# Editing a minibinder against a PqqD family protein

The target is a PqqD family protein from Bacteroidia.

Target sequence: MDIETLYKLKSRFATLSIGSELILVPITANVAKMNELFTLNETGKFIWENIKENTTVLDLENSMIETFSVDNITAKRDIDLFLNKLATIFGQ

Starting binder: MTEEEARKKVENMSEEELKEEIEKLLKELRKRDPFAIIGVKVPPNGTIIEILKNLAVTLYLELQ

Modelled complex:
Amino acid sequence: MDIETLYKLKSRFATLSIGSELILVPITANVAKMNELFTLNETGKFIWENIKENTTVLDLENSMIETFSVDNITAKRDIDLFLNKLATIFGQ
Amino acid sequence: MTEEEARKKVENMSEEELKEEIEKLLKELRKRDPFAIIGVKVPPNGTIIEILKNLAVTLYLELQ
């Protein structure tokens, strides 16, 4: 899944924070019935909350490095893992 | 634990009790699978309490 696709996906969910995690709750149920919620870990919550319309992968990497004090290899790997898991779940 | 046992465990929990229990269960989940994204089915027009109960039950079953 690319960043632009993820950004557009955000409008389909409300969010609920539980501890350091984020629960995605579908807000559109009438046409393409979404009847599942999803749990995001602390990294997924950060990525979800920090994507804006023009955010690049590099922007996310830099934000993760600053926030979590990780190197760029770890930040890139964690972003790729999160985006790949979303692609699997949403068929993208 | 069976789904029936999990349902009984959360049956009378308040919203606040459910959030606290879910937080504990999520912490335990992350020890086993730090990157899992758990999908949980919810009924149409379900209340927040019903949604939280379904999440807690799903987490109990995932952690067994």

All structures and binding effects here are computed rather than measured, so they may be mistaken.

## Val40Gln

The takeaway for Val40Gln: predicted binding improves. In the binder's strand, valine and glutamine both rest against target Leu37 and pair with its backbone. The differences lie elsewhere, including new hydrogen bonds from binder Arg30 to target Thr39 and between the backbones of binder Ala36 and target Asn41, so the benefit may be indirect. This mutant becomes the parent sequence.

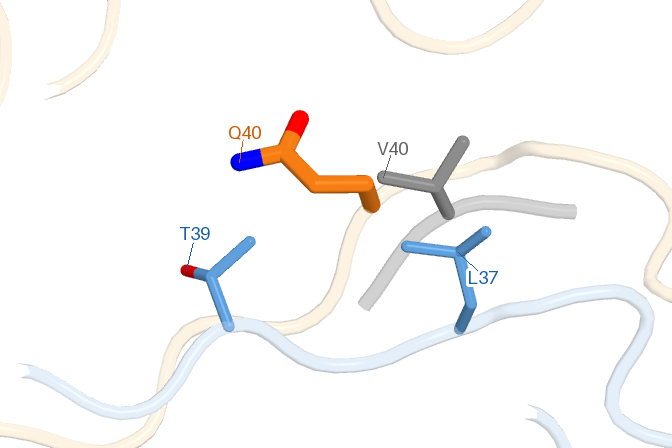
Val40Gln beside target Leu37 and Thr39, with the old side chain gray, the new one orange and target residues blue. Here and below, any dashes link polar atoms that lie close in one sampled model; the text goes by what most predictions agree on, which may be fewer bonds.

## Leu26Gly

Leu26Gly likely binds far more loosely than the parent sequence. Leucine, in the binder's second helix, lies against target Glu21 and Thr39; with glycine, the binder cannot be placed reliably. Removing the side chain probably costs both packing and helix stability. Leucine stays.

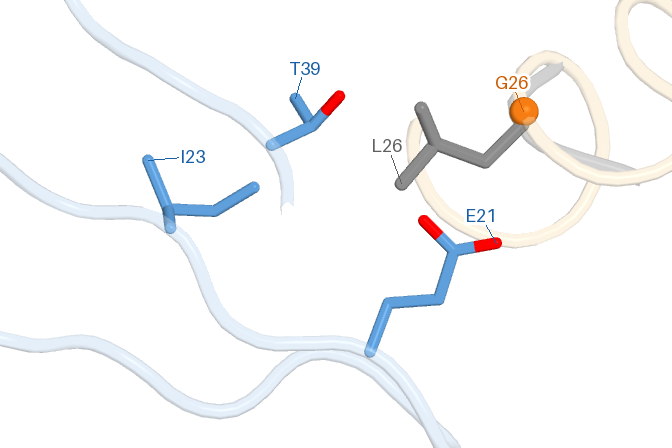
Leu26Gly laid onto the parent's pose, near target Glu21, Ile23 and Thr39.

## Ile22Trp

With Ile22Trp, the complex is predicted to form less readily. Isoleucine in the second helix touches target Ile18, and tryptophan also reaches Ile23. However, binder Leu55 loses target Ile23, and binder Pro44 loses target Pro26. The bulky ring may rearrange the packing without improving it, and the edit is dropped.

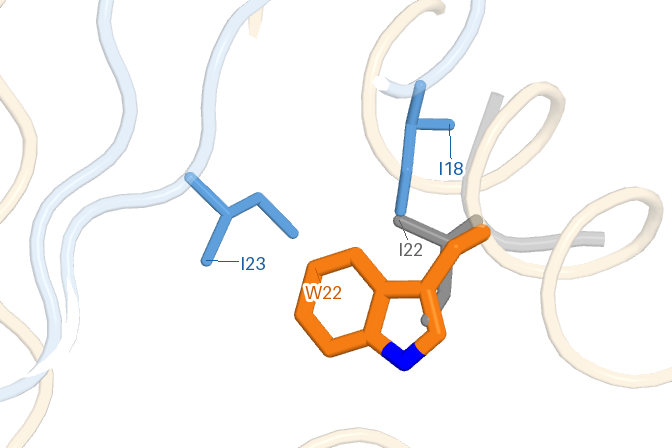
Ile22Trp with target Ile18 and Ile23.

## Gly39Pro

For Gly39Pro, the prediction is stronger binding. This strand glycine only grazes target Glu36, Leu37 and Phe38, whereas proline settles against Phe38 and Ile89. Its ring plausibly supplies nonpolar surface while stiffening a flexible backbone. The edit joins the parent sequence.

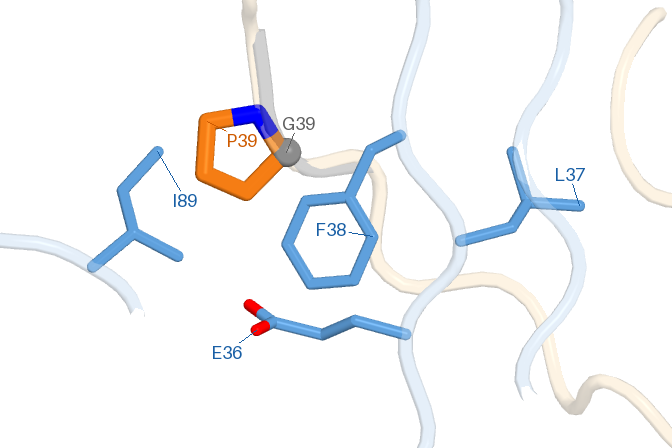
Gly39Pro among target Glu36, Leu37, Phe38 and Ile89.

## Arg30Lys

Arg30Lys is expected to hold far more weakly than the parent sequence. From the second helix, arginine forms a salt bridge with target Glu21, touches Asn41 and hydrogen-bonds to Thr39. The lysine mutant has no dependable pose. Positive charge alone seems insufficient, perhaps because arginine's broad guanidinium group can engage several partners at once. Arginine stays.

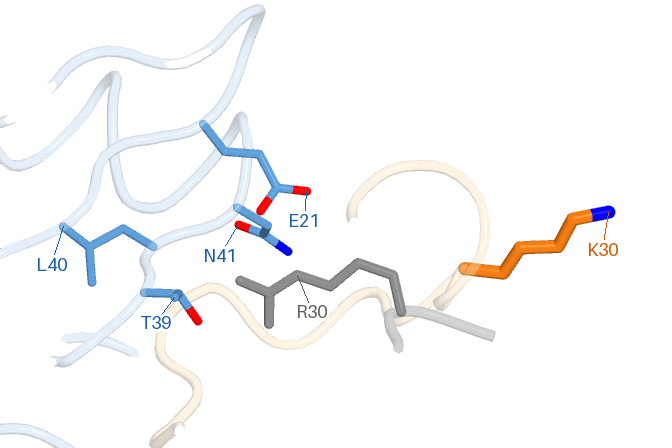
Arg30Lys near target Glu21, Thr39, Leu40 and Asn41.

## Ile22Arg and Gln40Met

After Ile22Arg and Gln40Met, the modelled complex forms far less readily. In the parent sequence, helix residue Ile22 meets target Ile18 and strand residue Gln40 pairs with target Leu37. The mutant's placement is uncertain. A charge beside nonpolar Ile18 could be costly, but the two effects cannot be separated. Neither edit is kept.

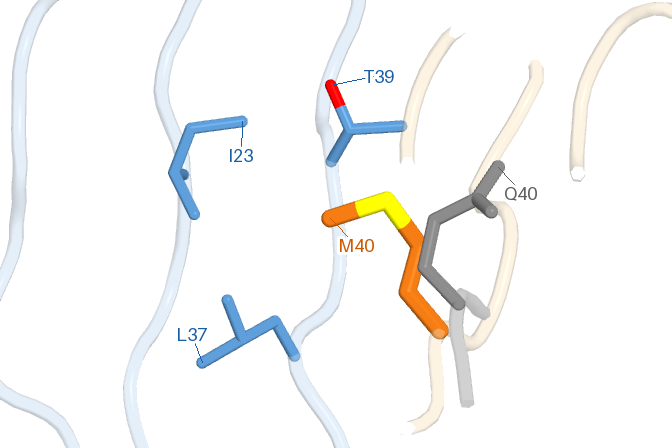
Gln40Met with target Ile23, Leu37 and Thr39.

## Pro44Trp

The verdict on Pro44Trp: predicted binding deteriorates. This loop proline touches target Pro26, Ala32 and Asn35. Tryptophan spreads further over that region and hydrogen-bonds to the backbone of target Lys33, Met34 and Glu36, while binder Leu55 loses target Leu37. The contacts do not clearly explain the decline. Proline remains.

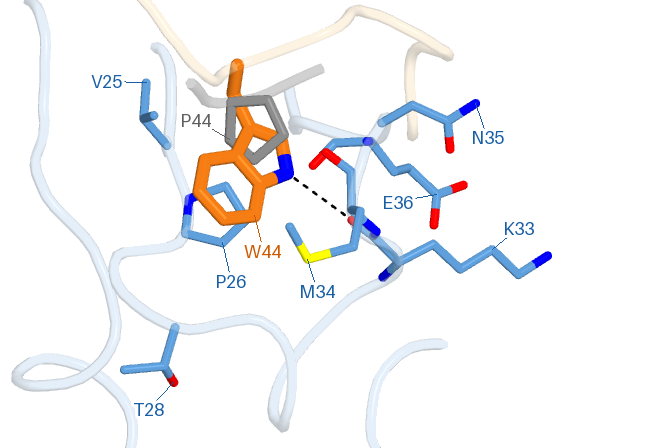
Pro44Trp with target Val25, Pro26, Thr28 and Lys33 through Glu36.

## Phe35Asp and Ala36Ser

Together, Phe35Asp and Ala36Ser give a binder predicted to be tighter than the parent sequence. In this loop, phenylalanine hardly engages target Asn41 or Lys85, while aspartate forms a salt bridge with Lys85. Serine keeps alanine's backbone bond to target Asn41 but loses its contact with Phe82. The charge pair is a plausible contributor, though this mutant does not isolate it. Both edits carry forward.

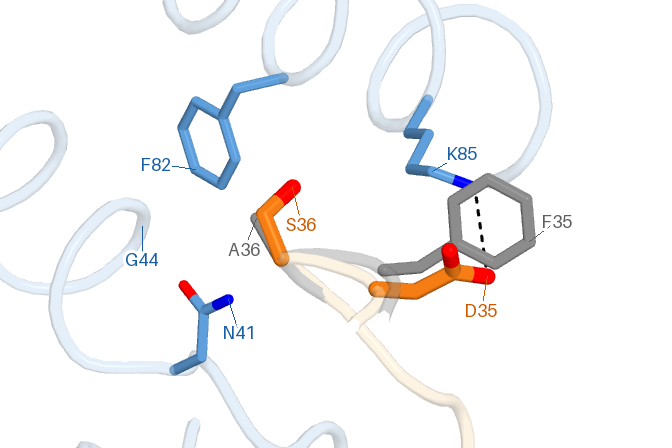
Phe35Asp and Ala36Ser near target Asn41, Gly44, Phe82 and Lys85.

## Leu26Tyr and Val42Trp

With Leu26Tyr and Val42Trp, the complex is expected to form far less readily. Tyrosine keeps leucine's partners, adds target Ile18 and Ile23, and hydrogen-bonds to Glu21. In the loop, tryptophan still touches target Leu37 but lacks valine's backbone bond to Asn35. The binder shifts, and its Arg30 no longer nestles against target Glu21 and Asn41, suggesting that one or both rings disturb the fit. Both are discarded.

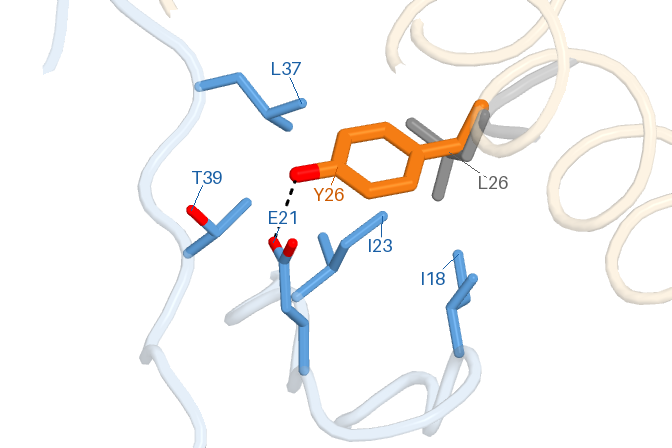
Leu26Tyr, with the old binder laid onto the new pose, near target Ile18, Glu21, Ile23, Leu37 and Thr39.

## Ile38Tyr

The result for Ile38Tyr: computed binding weakens. Both residues make the same hydrogen bonds to target Thr39 through their backbone, so the contacts offer no explanation. Branched isoleucine may simply support this stretch of strand better, and it stays.

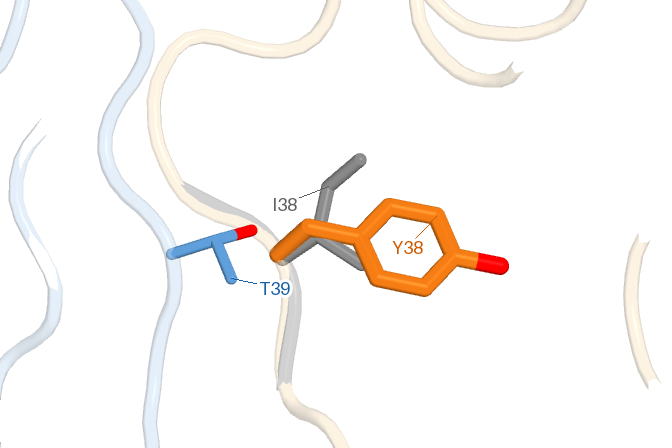
Ile38Tyr beside target Thr39.

## Ser36Tyr and Leu55Tyr

The mutant with Ser36Tyr and Leu55Tyr is modelled as tighter than the parent sequence. Serine offers only a backbone bond to target Asn41. Binder Tyr36 keeps it, lies against target Thr43, Asp78, Leu81 and Phe82, and hydrogen-bonds to Asp78.

In the binder's third helix, Tyr55 retains leucine's contacts with target Ile23 and Leu37 and adds a hydrogen bond to Thr39. Both sites offer nonpolar surface beside a polar partner, which seems to suit tyrosine, although neither edit can take sole credit. Both are adopted.

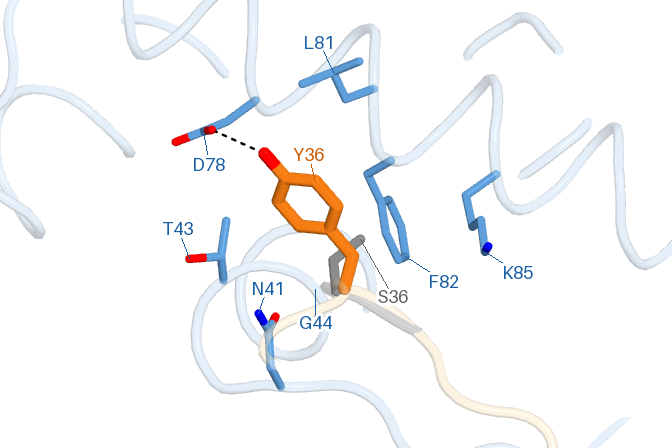
Ser36Tyr among target Asn41, Thr43, Gly44, Asp78, Leu81, Phe82 and Lys85.

## Pro34Gln

After Pro34Gln, the predicted complex forms about as readily. Either loop residue hydrogen-bonds to target Asn41 through its backbone, which may be why the side chain matters little. The parent sequence keeps proline.

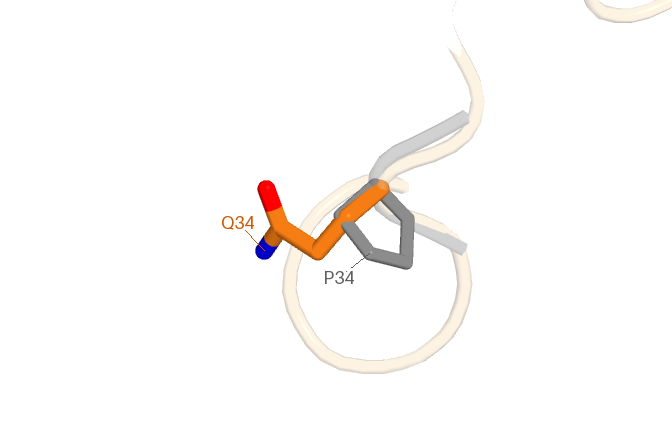
Pro34Gln, with no target residue near enough to draw.

## Asp35Thr

The takeaway for Asp35Thr: predicted binding falls sharply. The loop's salt bridge to target Lys85 disappears, and neutral threonine merely brushes Asn41. Binder Pro44 also loses target Ala32. This single edit supports the idea that the charge pair matters, and aspartate stays.

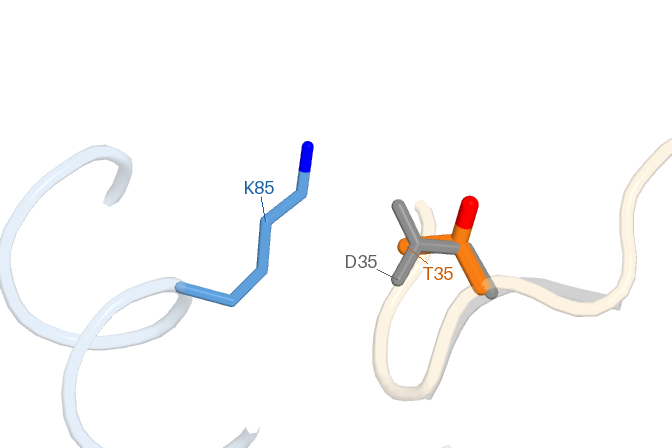
Asp35Thr beside target Lys85.

## Ile37His

Ile37His is expected to be far looser than the parent sequence. From the strand, isoleucine fits among target Phe38, Leu40, Lys85, Leu86 and Ile89. The more polar histidine makes only glancing contact and seems poorly matched to this largely hydrophobic patch. Binder Asp35 also loses its salt bridge, and binder Tyr36 its backbone bond. The edit is dropped.

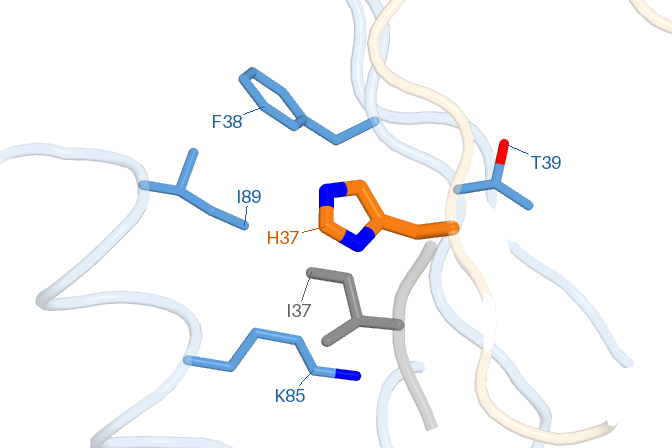
Ile37His, with the old binder laid onto the new pose, near target Phe38, Thr39, Lys85 and Ile89.

## Ile37Asp

With Ile37Asp, the modelled complex forms much less readily. Aspartate gives up isoleucine's hydrophobic partners, touching target Asn41 and forming a salt bridge with Lys85, while binder Asp35 loses its own bridge to that lysine. The mutant apparently sacrifices nonpolar packing just to relocate a charge pair. Isoleucine remains.

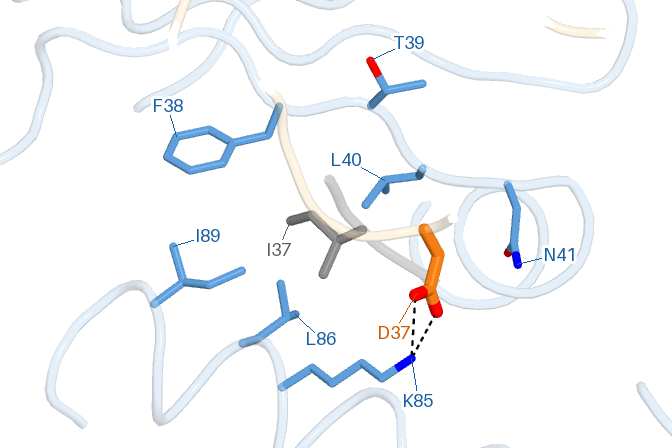
Ile37Asp with target Phe38 through Asn41, Lys85, Leu86 and Ile89.

## Leu26Met and Tyr36Arg

For Leu26Met with Tyr36Arg, computed binding deteriorates greatly, and no trustworthy pose emerges. The edits replace a helix leucine lying against target Glu21 and Thr39, and a loop tyrosine spanning target Thr43, Asp78, Leu81 and Phe82. Both replacements are more flexible and may fit less snugly, but either could be responsible. Neither is kept.

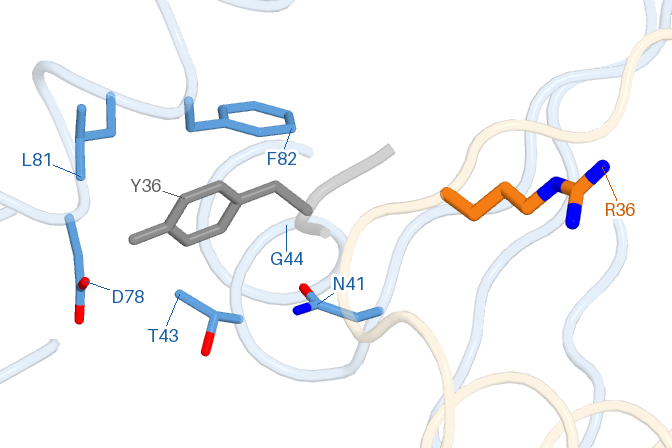
Tyr36Arg laid onto the parent's pose, near target Asn41, Thr43, Gly44, Asp78, Leu81 and Phe82.

## Glu23His

Glu23His is predicted to be on par with the parent sequence. In the second helix, histidine keeps glutamate's contact with target Gly19 and adds Ile18, while binder Leu26 trades target Glu21 for Ile18. The negative charge appears dispensable here, but with no clear gain, glutamate stays.

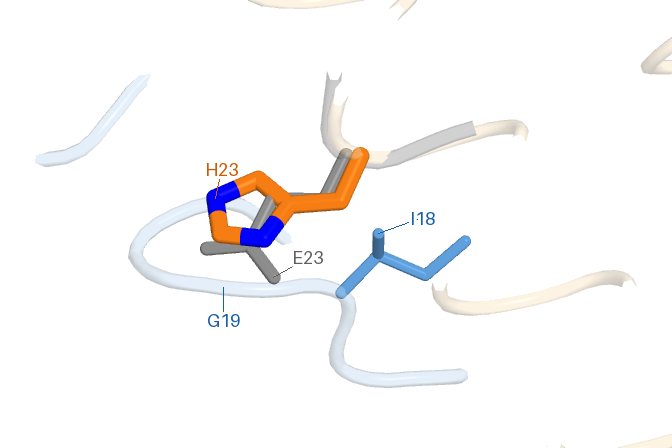
Glu23His beside target Ile18 and Gly19.

## Leu52Asp

After Leu52Asp, the complex is expected to form far less readily. This third-helix leucine only skims target Leu16 and Ile18, yet the mutant has no reliable placement. Lost contacts alone hardly explain that; a charge in nonpolar surroundings may unsettle the binder's fold or the interface edge. Leucine is retained.

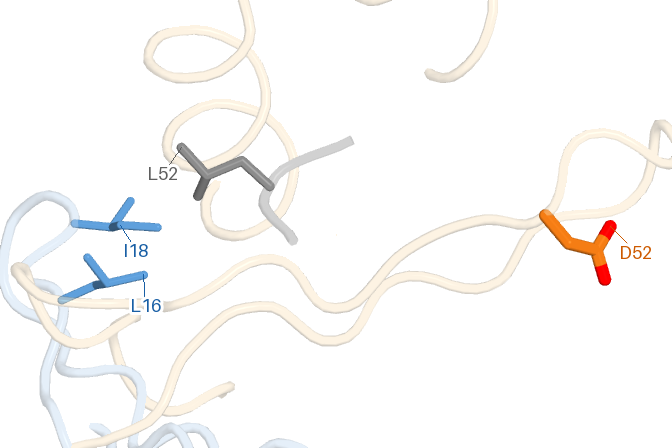
Leu52Asp laid onto the parent's pose, near target Leu16 and Ile18.

## The resulting design

The best design carries Phe35Asp, Ala36Tyr (by way of serine), Gly39Pro, Val40Gln and Leu55Tyr. It is predicted to bind far better than the starting binder, with a confidently modelled interface.

Final sequence: MTEEEARKKVENMSEEELKEEIEKLLKELRKRDPDYIIPQKVPPNGTIIEILKNYAVTLYLELQ

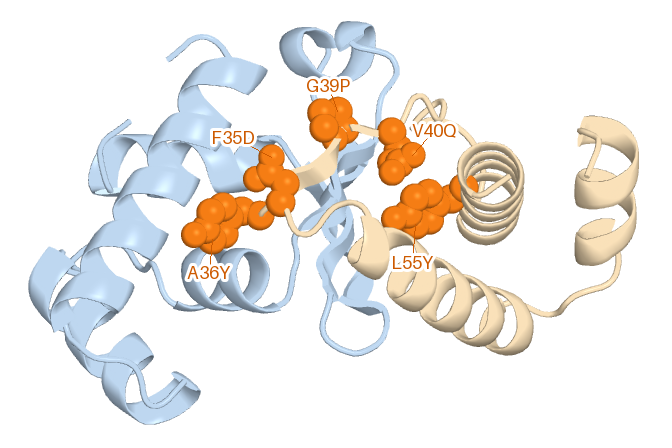
The final complex, with the target pale blue, the binder pale orange and side chains that differ from the start as orange spheres.

## What this target wants

The predictions favor a binder whose residues 36, 38 and 40 pair their backbones with target Asn41, Thr39 and Leu37. Along that binder segment, they favor an acidic residue at 35 for target Lys85, hydrophobic isoleucine at 37 for the patch around target Leu40 and Ile89, and isoleucine, proline and glutamine at 38 to 40. Tyrosines at 36 and 55, favored as a pair, combine packing with hydrogen bonds. On the binder's second helix, the preferred residues are Ile22, Leu26 and Arg30, whose role at target Glu21 even lysine does not fill.

The predictions argue against polar or charged replacements at binder positions 37 and 52, removing the side chain at 26 or the charge at 35, and large aromatics at 22, 38 or 44. Positions 23 and 34 tolerate the edits tried. Extra contacts do not guarantee better predicted binding, especially when existing ones are lost along the way.